# Fitting a minibinder to a Campylobacter reductase

How can a small helical protein cover exposed aromatic rings and methionines while also satisfying the charged groups and backbone atoms around them? That is the problem posed by this site on NADPH-dependent 7-cyano-7-deazaguanine reductase from Campylobacter. Burying nonpolar surface generally pays, but a polar group that loses its water needs a new partner.

Target sequence: MRYGEKEIKEFDVENMEVWPNDAKNDYVIKITLPEFMCCCPRSGYPDFATIYLEYIPNKLVVELKAIKLYINTFMYRNVSHEASINEIYNTLKEKLDPKWIKVVGDFNPRGNVHTVIECRSDLVVPQ

Starting binder, 86 residues: QKLSPEEQRERAIKILARKIAVFLGMDYDDFDPNDPEFEKGFKENKHKMKALKKYYPGIDFDKVETAKDLLKAIVKVIDEGEKLDQ

Computed backbone of the complex, before any changes:
């Protein structure tokens, strides 16, 4: 049996591997995931993005293979740019319970439109 | 570092090729249709592509016999996707 297909299709976020954060100071972890892909919900054409994950860990640090496998689960998904990045943000925020988190999806342009979706735990909607 | 539109296209082609190869159970980091070992693995596993049809309706897997055919199909779907909003 070969790796890839089964691990991606059966990846369970509950089992995403994490490590304890034993550092005494606050620091920012920055992870770039340049191979994000999903499918346009209207046309089925592939959408490509670079995911920029940044977070200040509380108790947990995500294992790098686990985050890569999680991101790859989207290759089969028919989801919008906005929905995919919001789902990733909410999932990682819940799993890692970080002091601060930002997830940016920088999508390849389509039809002369360039979409960048930014989710941040410090985002405040002006009144 | 910001990629040019052509660099983004080249990366998108490589990403989709690599993800499909991984779906077929292949271990290679790079898609290489000129490598006999890669092509052997591709032919042994290409029957699995039927399962991809429901996930990628924009790719015509029925016309893919070789790894080179897959690359052509990938280029076509990426280029067609880029034109949809023109």
């Amino acid at each position: 049996m070969r790796y890839g297909e089964k691990e991606i299709k059966e990846f369970d976020v509950e089992n995403m591997e994490v490590w304890p954060n034993d550092a005494k100071n606050d620091y920012v972890i920055k992870i770039t995931l340049p191979e994000f892909m999903c499918c346009c919900p209207r046309s089925g054409y592939p959408d490509f993005a670079t995911i920029y994950l940044e977070y200040i860990p509380n108790k947990l640090v995500v294992e790098l293979k686990a985050i890569k496998l999680y991101i790859n689960t989207f290759m089969y998904r028919n989801v919008s740019h906005e929905a995919s990045i919001n789902e990733i943000y909410n999932t990682l925020k819940e799993k890692l319970d970080p002091k601060w988190i930002k997830v940016v999806g920088d999508f390849n342009p389509r039809g002369n439109v360039h979409t960048v979706i930014e989710c941040r735990s410090d985002l405040v909607v002006p009144q | 570092q910001k990629l040019s539109p052509e660099e983004q296209r080249e990366r998108a082609i490589k990403i989709l090729a690599r993800k499909i190869a991984v779906f077929l159970g292949m271990d290679y980091d790079d898609f290489d249709p000129n490598d006999p070992e890669f092509e052997k693995g591709f032919k042994e596993n290409k029957h699995k592509m039927k399962a991809l049809k429901k996930y990628y309706p924009g790719i015509d897997f029925d016309k893919v016999e070789t790894a080179k055919d897959l690359l052509k199909a990938i280029v076509k779907v990426i280029d067609e996707g880029e034109k949809l909003d023109q």

Every structure and every shift in binding described here is computed rather than measured. Each mutant is made from the best design so far, and its changes, all in the binder, are carried forward only if predicted binding improves.

## A12N and L16I

Suppose A12N and L16I are present. Does the design become a poorer binder?

Prediction: Yes, a poorer one. In the starting binder's first helix, Ala12 rests against target Phe48, and Leu16 against target Met37 and Phe48. The mutant cannot be placed reliably, so disturbed packing is only a guess, and neither change can be blamed alone.

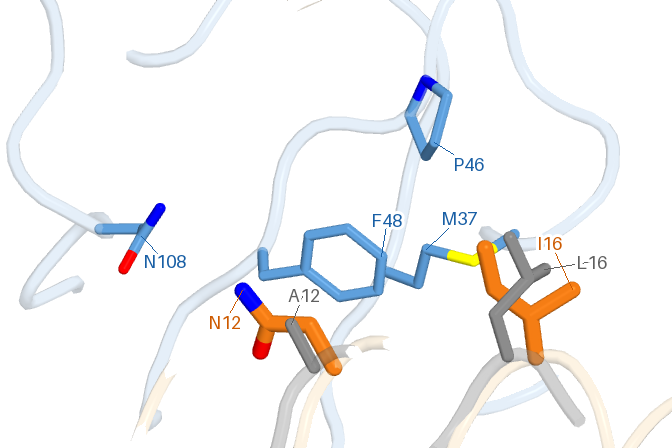
L16I and A12N near target Met37, Pro46, Phe48 and Asn108, with old side chains gray, new ones orange and target residues blue. These views use one predicted model apiece and draw its polar contacts as dashes; the discussion ignores those that don't recur across predictions.

## R18K and G81A

Is the R18K, G81A mutant worse at binding than the starting design?

Prediction: No, they are comparable. Lysine preserves arginine's salt bridge to target Glu35, suggesting that either positive group serves. In the third helix, Ala81 leans on target Tyr45, which glycine only grazes, but no net benefit follows.

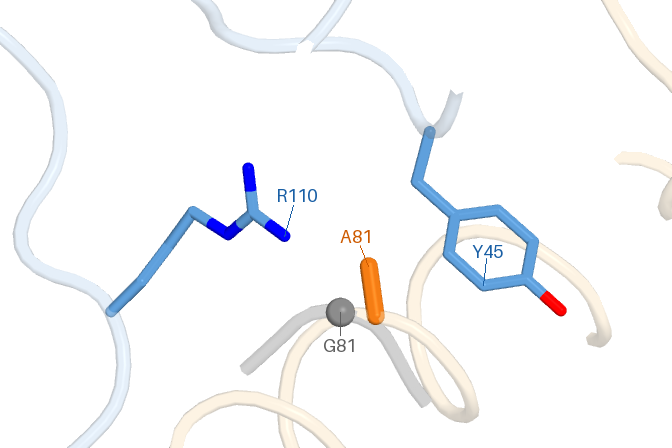
G81A beside target Tyr45 and Arg110.

## K19L, F23R, G25M and G81D

What do K19L, F23R, G25M and G81D do to the interaction?

Prediction: They loosen it. Binder Lys19 ordinarily lies against target Met37 and Met75 while hydrogen bonding to target Asn72 and the Glu35 backbone. Leucine's side chain cannot make those bonds, and Arg23 replaces a ring that meets target Glu5 and Tyr76. Either loss could matter, but the mutant's placement is uncertain.

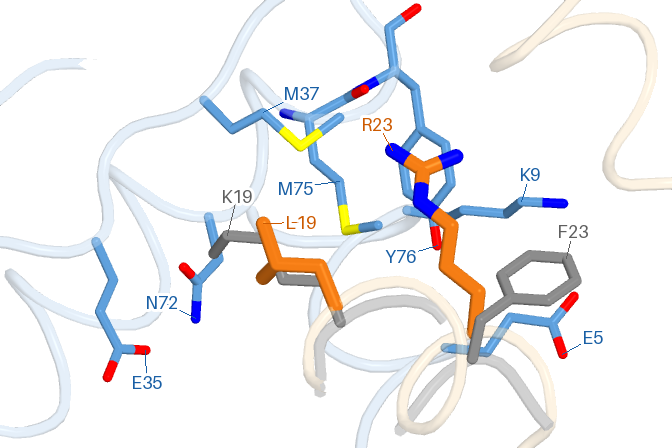
K19L and F23R, laid onto the earlier design's pose, near target Glu5, Glu35, Met37, Asn72, Met75 and Tyr76.

## D27Y, L52A, V77I and L84I

What is the binding consequence of D27Y, L52A, V77I and L84I?

Prediction: None. Binder Tyr27 gains packing against target Arg2 and Tyr3, both isoleucines keep their predecessors' partners, and Ala52 gives up a faint touch on target Tyr76. Binder Tyr56 loses its hydrogen bond to the target Met75 backbone, so gains and losses may cancel.

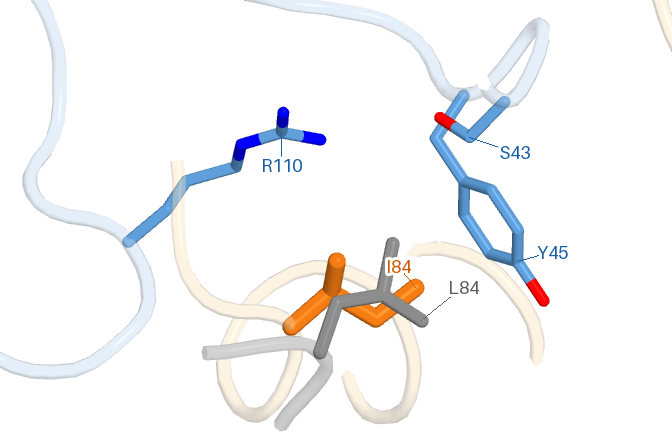
L84I near target Ser43, Tyr45 and Arg110.

## D27E and G58L

Is the effect of D27E and G58L on affinity positive, negative or null?

Prediction: Positive. Both positions sit in binder loops that previously only brush the target. Glu27, a carbon longer than aspartate, forms a salt bridge with target Arg2, while Leu58 covers target Gly44 and Tyr45. Extra reach plausibly helps at either place, and both changes are carried forward.

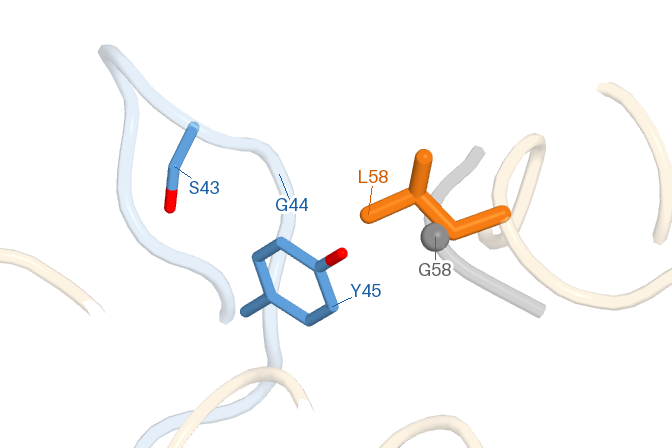
G58L beside target Ser43, Gly44 and Tyr45.

## R11H, G25Q, K54Q and G81Y

Are R11H, G25Q, K54Q and G81Y together affinity-enhancing, affinity-reducing or affinity-neutral?

Prediction: Strongly affinity-reducing. In the best design so far, the backbone of binder Gly81 hydrogen bonds to target Arg110, and a tyrosine might crowd that close approach. Removing binder Lys54's charge near target Lys9 looks helpful, yet does not rescue the set. Without a dependable structure, the cause stays open.

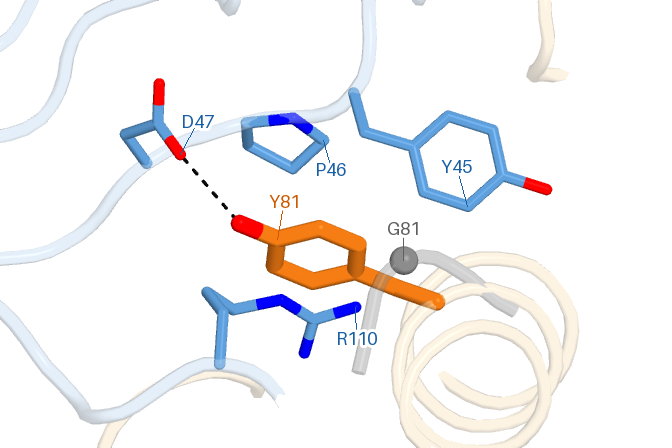
G81Y near target Tyr45, Pro46, Asp47 and Arg110.

## G25Q and E82Q

Suppose the binder carries G25Q and E82Q. Does it bind more poorly?

Prediction: No, about as well as before. Binder Gln25 merely skims target Arg2 and Glu5. Binder position 82 bonds to target Gly111 from backbone to backbone, which probably explains why its side chain can lose its charge.

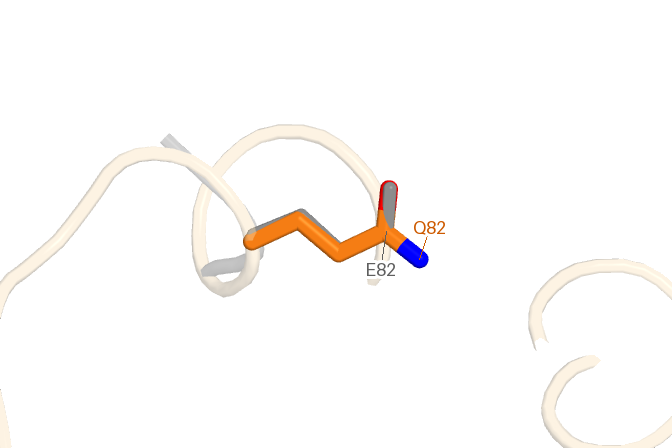
E82Q, with no target residue close enough to be drawn.

## A12L and F23M

Does the A12L, F23M mutant bind worse than the best design so far?

Prediction: Yes, worse. Binder Leu12 reaches target Asn108 as well as Phe48, and binder Met23 trades target Glu5 for Met75 while keeping Tyr76. Elsewhere, binder Tyr56 loses its bond to the target Met75 backbone. New packing may come at the expense of the surrounding fit.

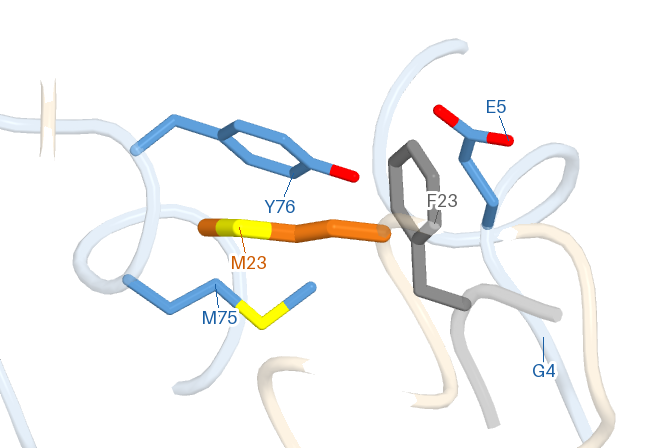
F23M among target Gly4, Glu5, Met75 and Tyr76.

## K19I and G25Y

What happens to the interaction with K19I and G25Y?

Prediction: It loosens greatly. Binder Ile19 still touches target Met37 and Met75 but forfeits lysine's hydrogen bonds to target Asn72 and the Glu35 backbone. Binder Tyr25 adds contacts with target Arg2, Tyr3 and Gly4, to no avail. The likely lesson is that a hydrocarbon replaces only part of what this lysine does.

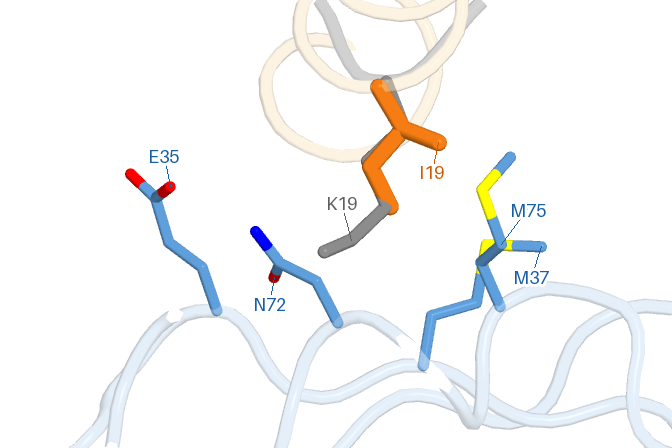
K19I among target Glu35, Met37, Asn72 and Met75.

## K19I, M26E, K54Y and D85N

Which word describes the binding consequence of K19I, M26E, K54Y and D85N?

Prediction: Decline, and a steep one. Binder Met26 and Asp85 have little target contact to lose, and binder Lys54 sits near a like charge. Losing the Lys19 amine is again the natural suspect, although no trustworthy structure emerges to support this.

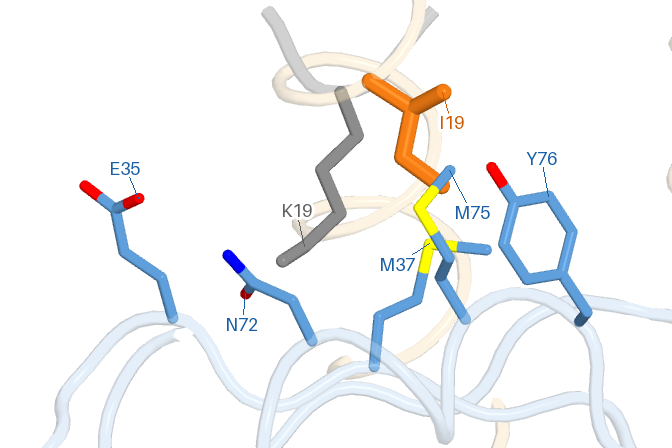
K19I, laid onto the earlier design's pose, near target Glu35, Met37, Asn72, Met75 and Tyr76.

## A12N, F23L, E80D and G81A

Do A12N, F23L, E80D and G81A have a positive, negative or null effect on affinity?

Prediction: Positive. Binder Asn12 stays against target Phe48 and adds a hydrogen bond to target Asn108. Binder Leu23 meets target Glu5 and Met75, while binder Tyr55 gains a bond to that glutamate. Asp80 and Ala81 both lie against target Tyr45, although Glu80's hydrogen bond is gone.

All four changes are kept. A12N earlier accompanies L16I in a predicted loss, a reminder that a group's outcome need not apply to each member.

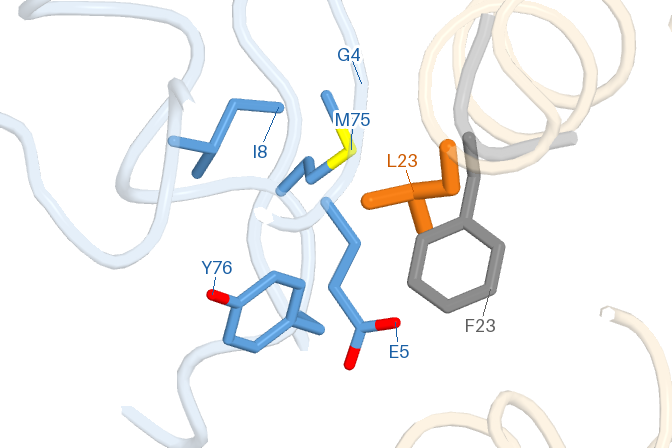
F23L near target Gly4, Glu5, Ile8, Met75 and Tyr76.

## R11K, K19R, L23P and V77I

How would you categorise R11K, K19R, L23P and V77I: affinity-enhancing, affinity-reducing or affinity-neutral?

Prediction: Sharply affinity-reducing. The three conservative changes retain most of their contacts, including position 19's hydrogen bonds. Pro23, however, loses leucine's packing, and binder Tyr56 slips off target Met37 and Cys39. Proline lacks a backbone amide hydrogen and may distort the first helix, though its effect is not isolated.

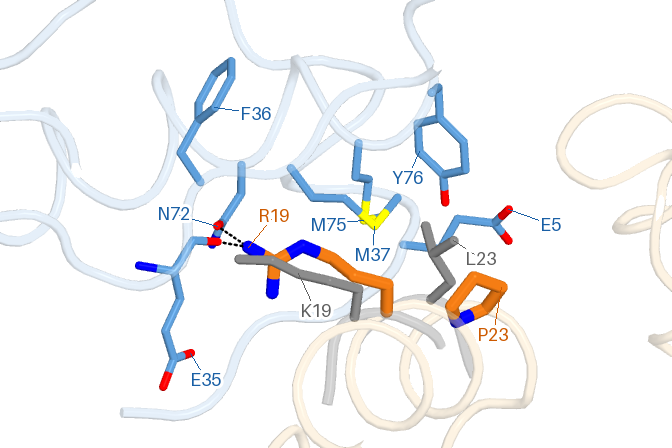
K19R and L23P near target Glu5, Glu35, Met37, Asn72, Met75 and Tyr76.

## N12W, I15V and V77S

Suppose N12W, I15V and V77S are introduced. Is the result a poorer binder?

Prediction: Yes, a much poorer one. Binder Trp12 spreads over target Pro34, Phe48, Ala49 and Asn108, but asparagine's hydrogen bond disappears and the binder shifts. Val15 no longer reaches target Phe48, and Ser77 lets go of target Tyr45 and Pro46. Bulk in one place seems a poor substitute for fit along the interface.

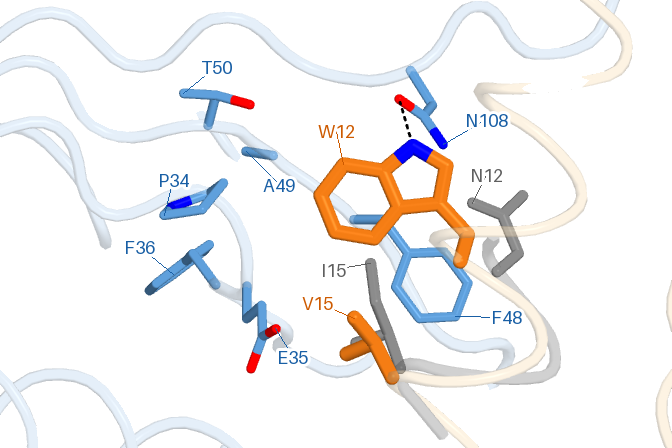
N12W and I15V near target Pro34, Glu35, Phe48, Ala49 and Asn108.

## L58I and V77I

Is the L58I, V77I mutant worse at binding than the best design so far?

Prediction: No, the two are comparable. Binder Ile58 keeps target Tyr45 while losing Gly44, and binder Ile77 covers target Tyr45 and Pro46 just as valine does. This patch appears to tolerate modest differences in aliphatic shape.

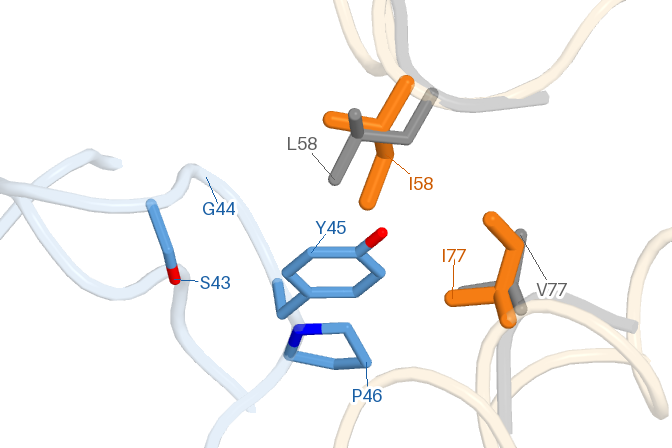
L58I and V77I beside target Ser43, Gly44, Tyr45 and Pro46.

## L16F, R18K and V22L

What do L16F, R18K and V22L do to the interaction with the target?

Prediction: They tighten it. Binder Phe16 spans target Met37, Pro46 and Phe48, where leucine by now reaches only Met37. Binder Leu22 settles against target Ile8 and Met75, whereas valine rests on Tyr3. Lys18 retains the salt bridge to target Glu35, so fuller nonpolar packing is the likelier source of the gain. All three changes are carried forward.

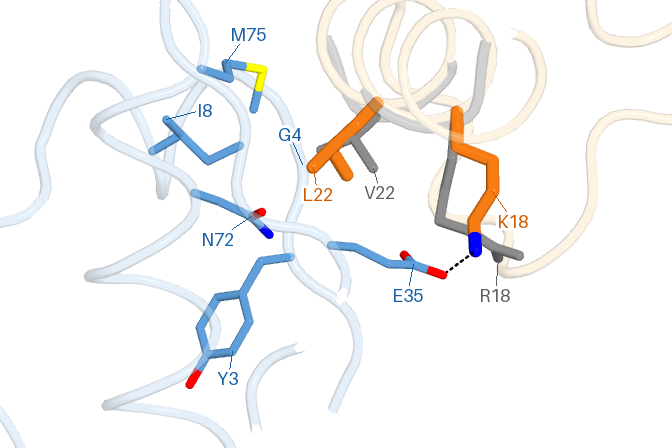
V22L and R18K near target Tyr3, Ile8, Glu35, Asn72 and Met75.

## L22E and E27Q

What follows for binding from L22E and E27Q?

Prediction: Decline. Binder Glu22 loses leucine's packing against target Ile8 and Met75 and makes only glancing contacts. A carboxylate is costly to bury and probably suits this nonpolar spot badly. Binder Gln27 rests against target Arg2, but that does not save the pair.

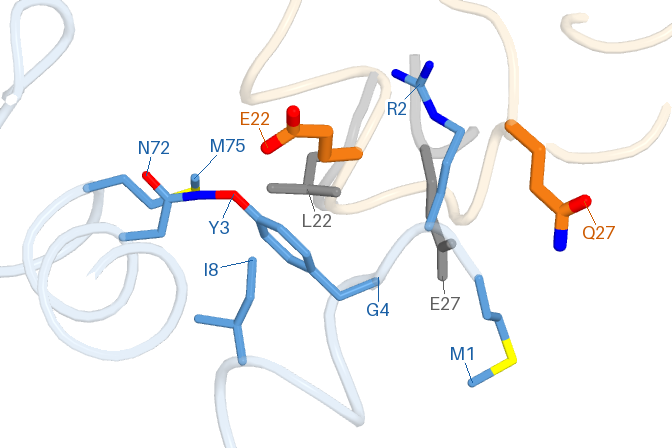
L22E and E27Q near target Arg2, Tyr3, Ile8, Asn72 and Met75.

## F16I, K18R, L22V and D69E

Is the combined effect of F16I, K18R, L22V and D69E on affinity positive, negative or null?

Prediction: Strongly negative. Binder Ile16 falls short of target Pro46, and Val22 retreats from target Ile8 and Met75 to Tyr3. Arg18 keeps the salt bridge, and position 69 has no lasting target contact either way. This supports the inference that the larger side chains at 16 and 22 matter, without separating them.

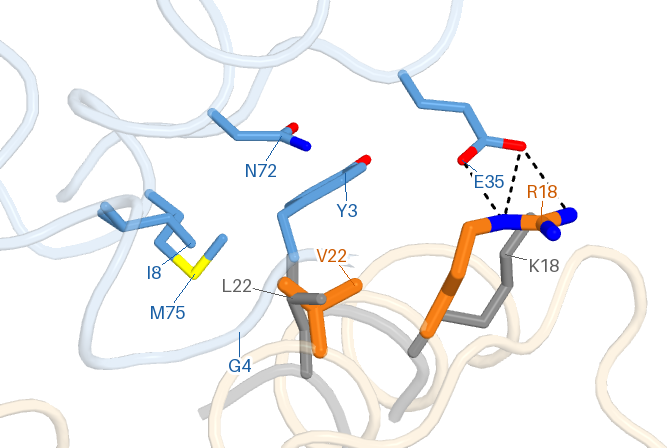
L22V and K18R near target Tyr3, Ile8, Glu35, Asn72 and Met75.

## F38L and V75E

Is the pair F38L and V75E affinity-enhancing, affinity-reducing or affinity-neutral?

Prediction: Affinity-enhancing. Neither position, in the binder's second and third helices respectively, makes persistent target contact before or after, so direct contacts do not explain the result. Elsewhere, binder Glu27 gains a salt bridge to target Lys68 and binder Tyr56 packs against target Met75, perhaps through a small adjustment of the fold. Both changes are kept.

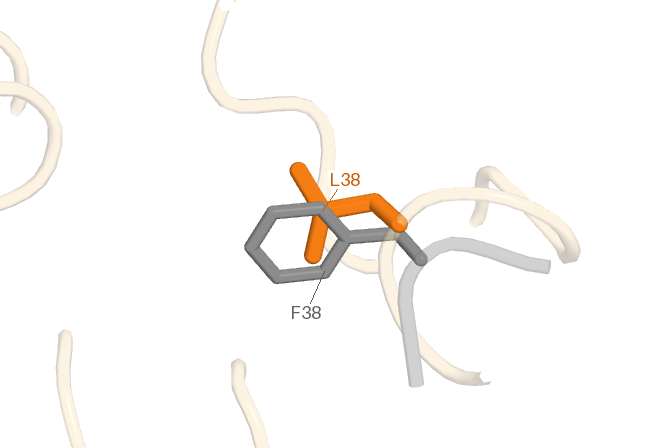
F38L, with no target residue near enough to be drawn.

## K19P and I78M

Suppose K19P and I78M are present. Does binding become poorer?

Prediction: Yes, poorer. Binder Pro19 contacts target Met75 and Tyr76 but lacks lysine's bonds to target Glu35 and Asn72, and it may strain the helix. Binder Leu22 and Leu23 both come away from target Met75, while Met78 scarcely reaches target Phe48, isoleucine's packing partner. Either change could contribute.

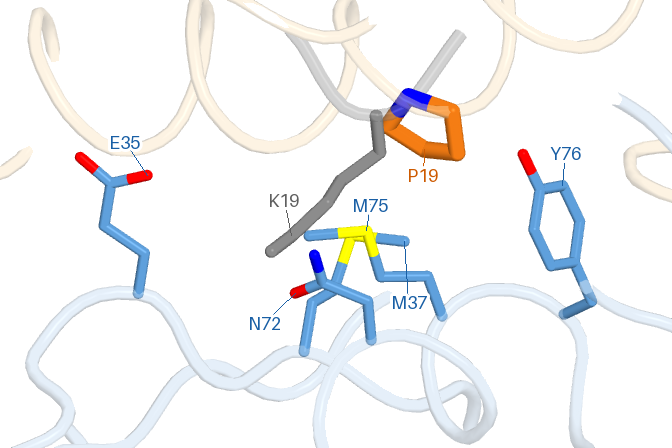
K19P among target Glu35, Met37, Asn72, Met75 and Tyr76.

## The resulting design

The best design overall is the F38L, V75E mutant, predicted to bind far better than the start, with a confidently modelled interface. It also inherits A12N, L16F, R18K, V22L, F23L, D27E, G58L, E80D and G81A.

Final sequence: QKLSPEEQRERNIKIFAKKIALLLGMEYDDFDPNDPELEKGFKENKHKMKALKKYYPLIDFDKVETAKDLLKAIEKVIDDAEKLDQ

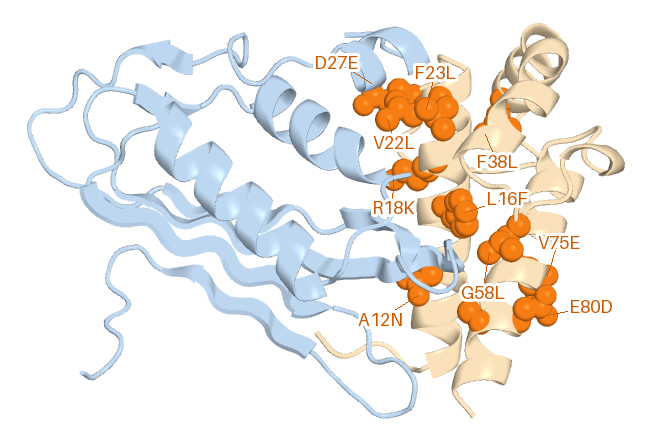
The whole final complex, with the target pale blue, the binder pale orange and side chains that differ from the start as orange spheres.

## What this target wants from a binder

The predictions favor a first helix that fills the nonpolar surface closely: Ile15 and an aromatic Phe16 over target Phe48, and leucines at 22 and 23 around target Met75. They also favor polar partners along that helix, with a small amide at 12 for target Asn108 and a positive charge at 18 for target Glu35. Binder Lys19 combines both roles, laying its carbon chain against methionines while its amine donates hydrogen bonds. Every mutant that replaces it is predicted to bind worse, though each carries other changes too.

Beyond that helix, the favored design sets Tyr55 and Tyr56 against target Tyr76 and surrounds target Tyr45 with aliphatic side chains at 58, 77, 81 and 84. Binder Ile78 adds cover for target Phe48, and a glutamate at 27 reaches nearby positive charge on the target.

The predictions disfavor mutants with proline in the first helix, a purely nonpolar residue at 19, isoleucine at 16, negative charge at 22, serine at 77, or bulky residues at 12 and 81. Because all these changes come in groups, treat each preference as an inference to be tested on its own.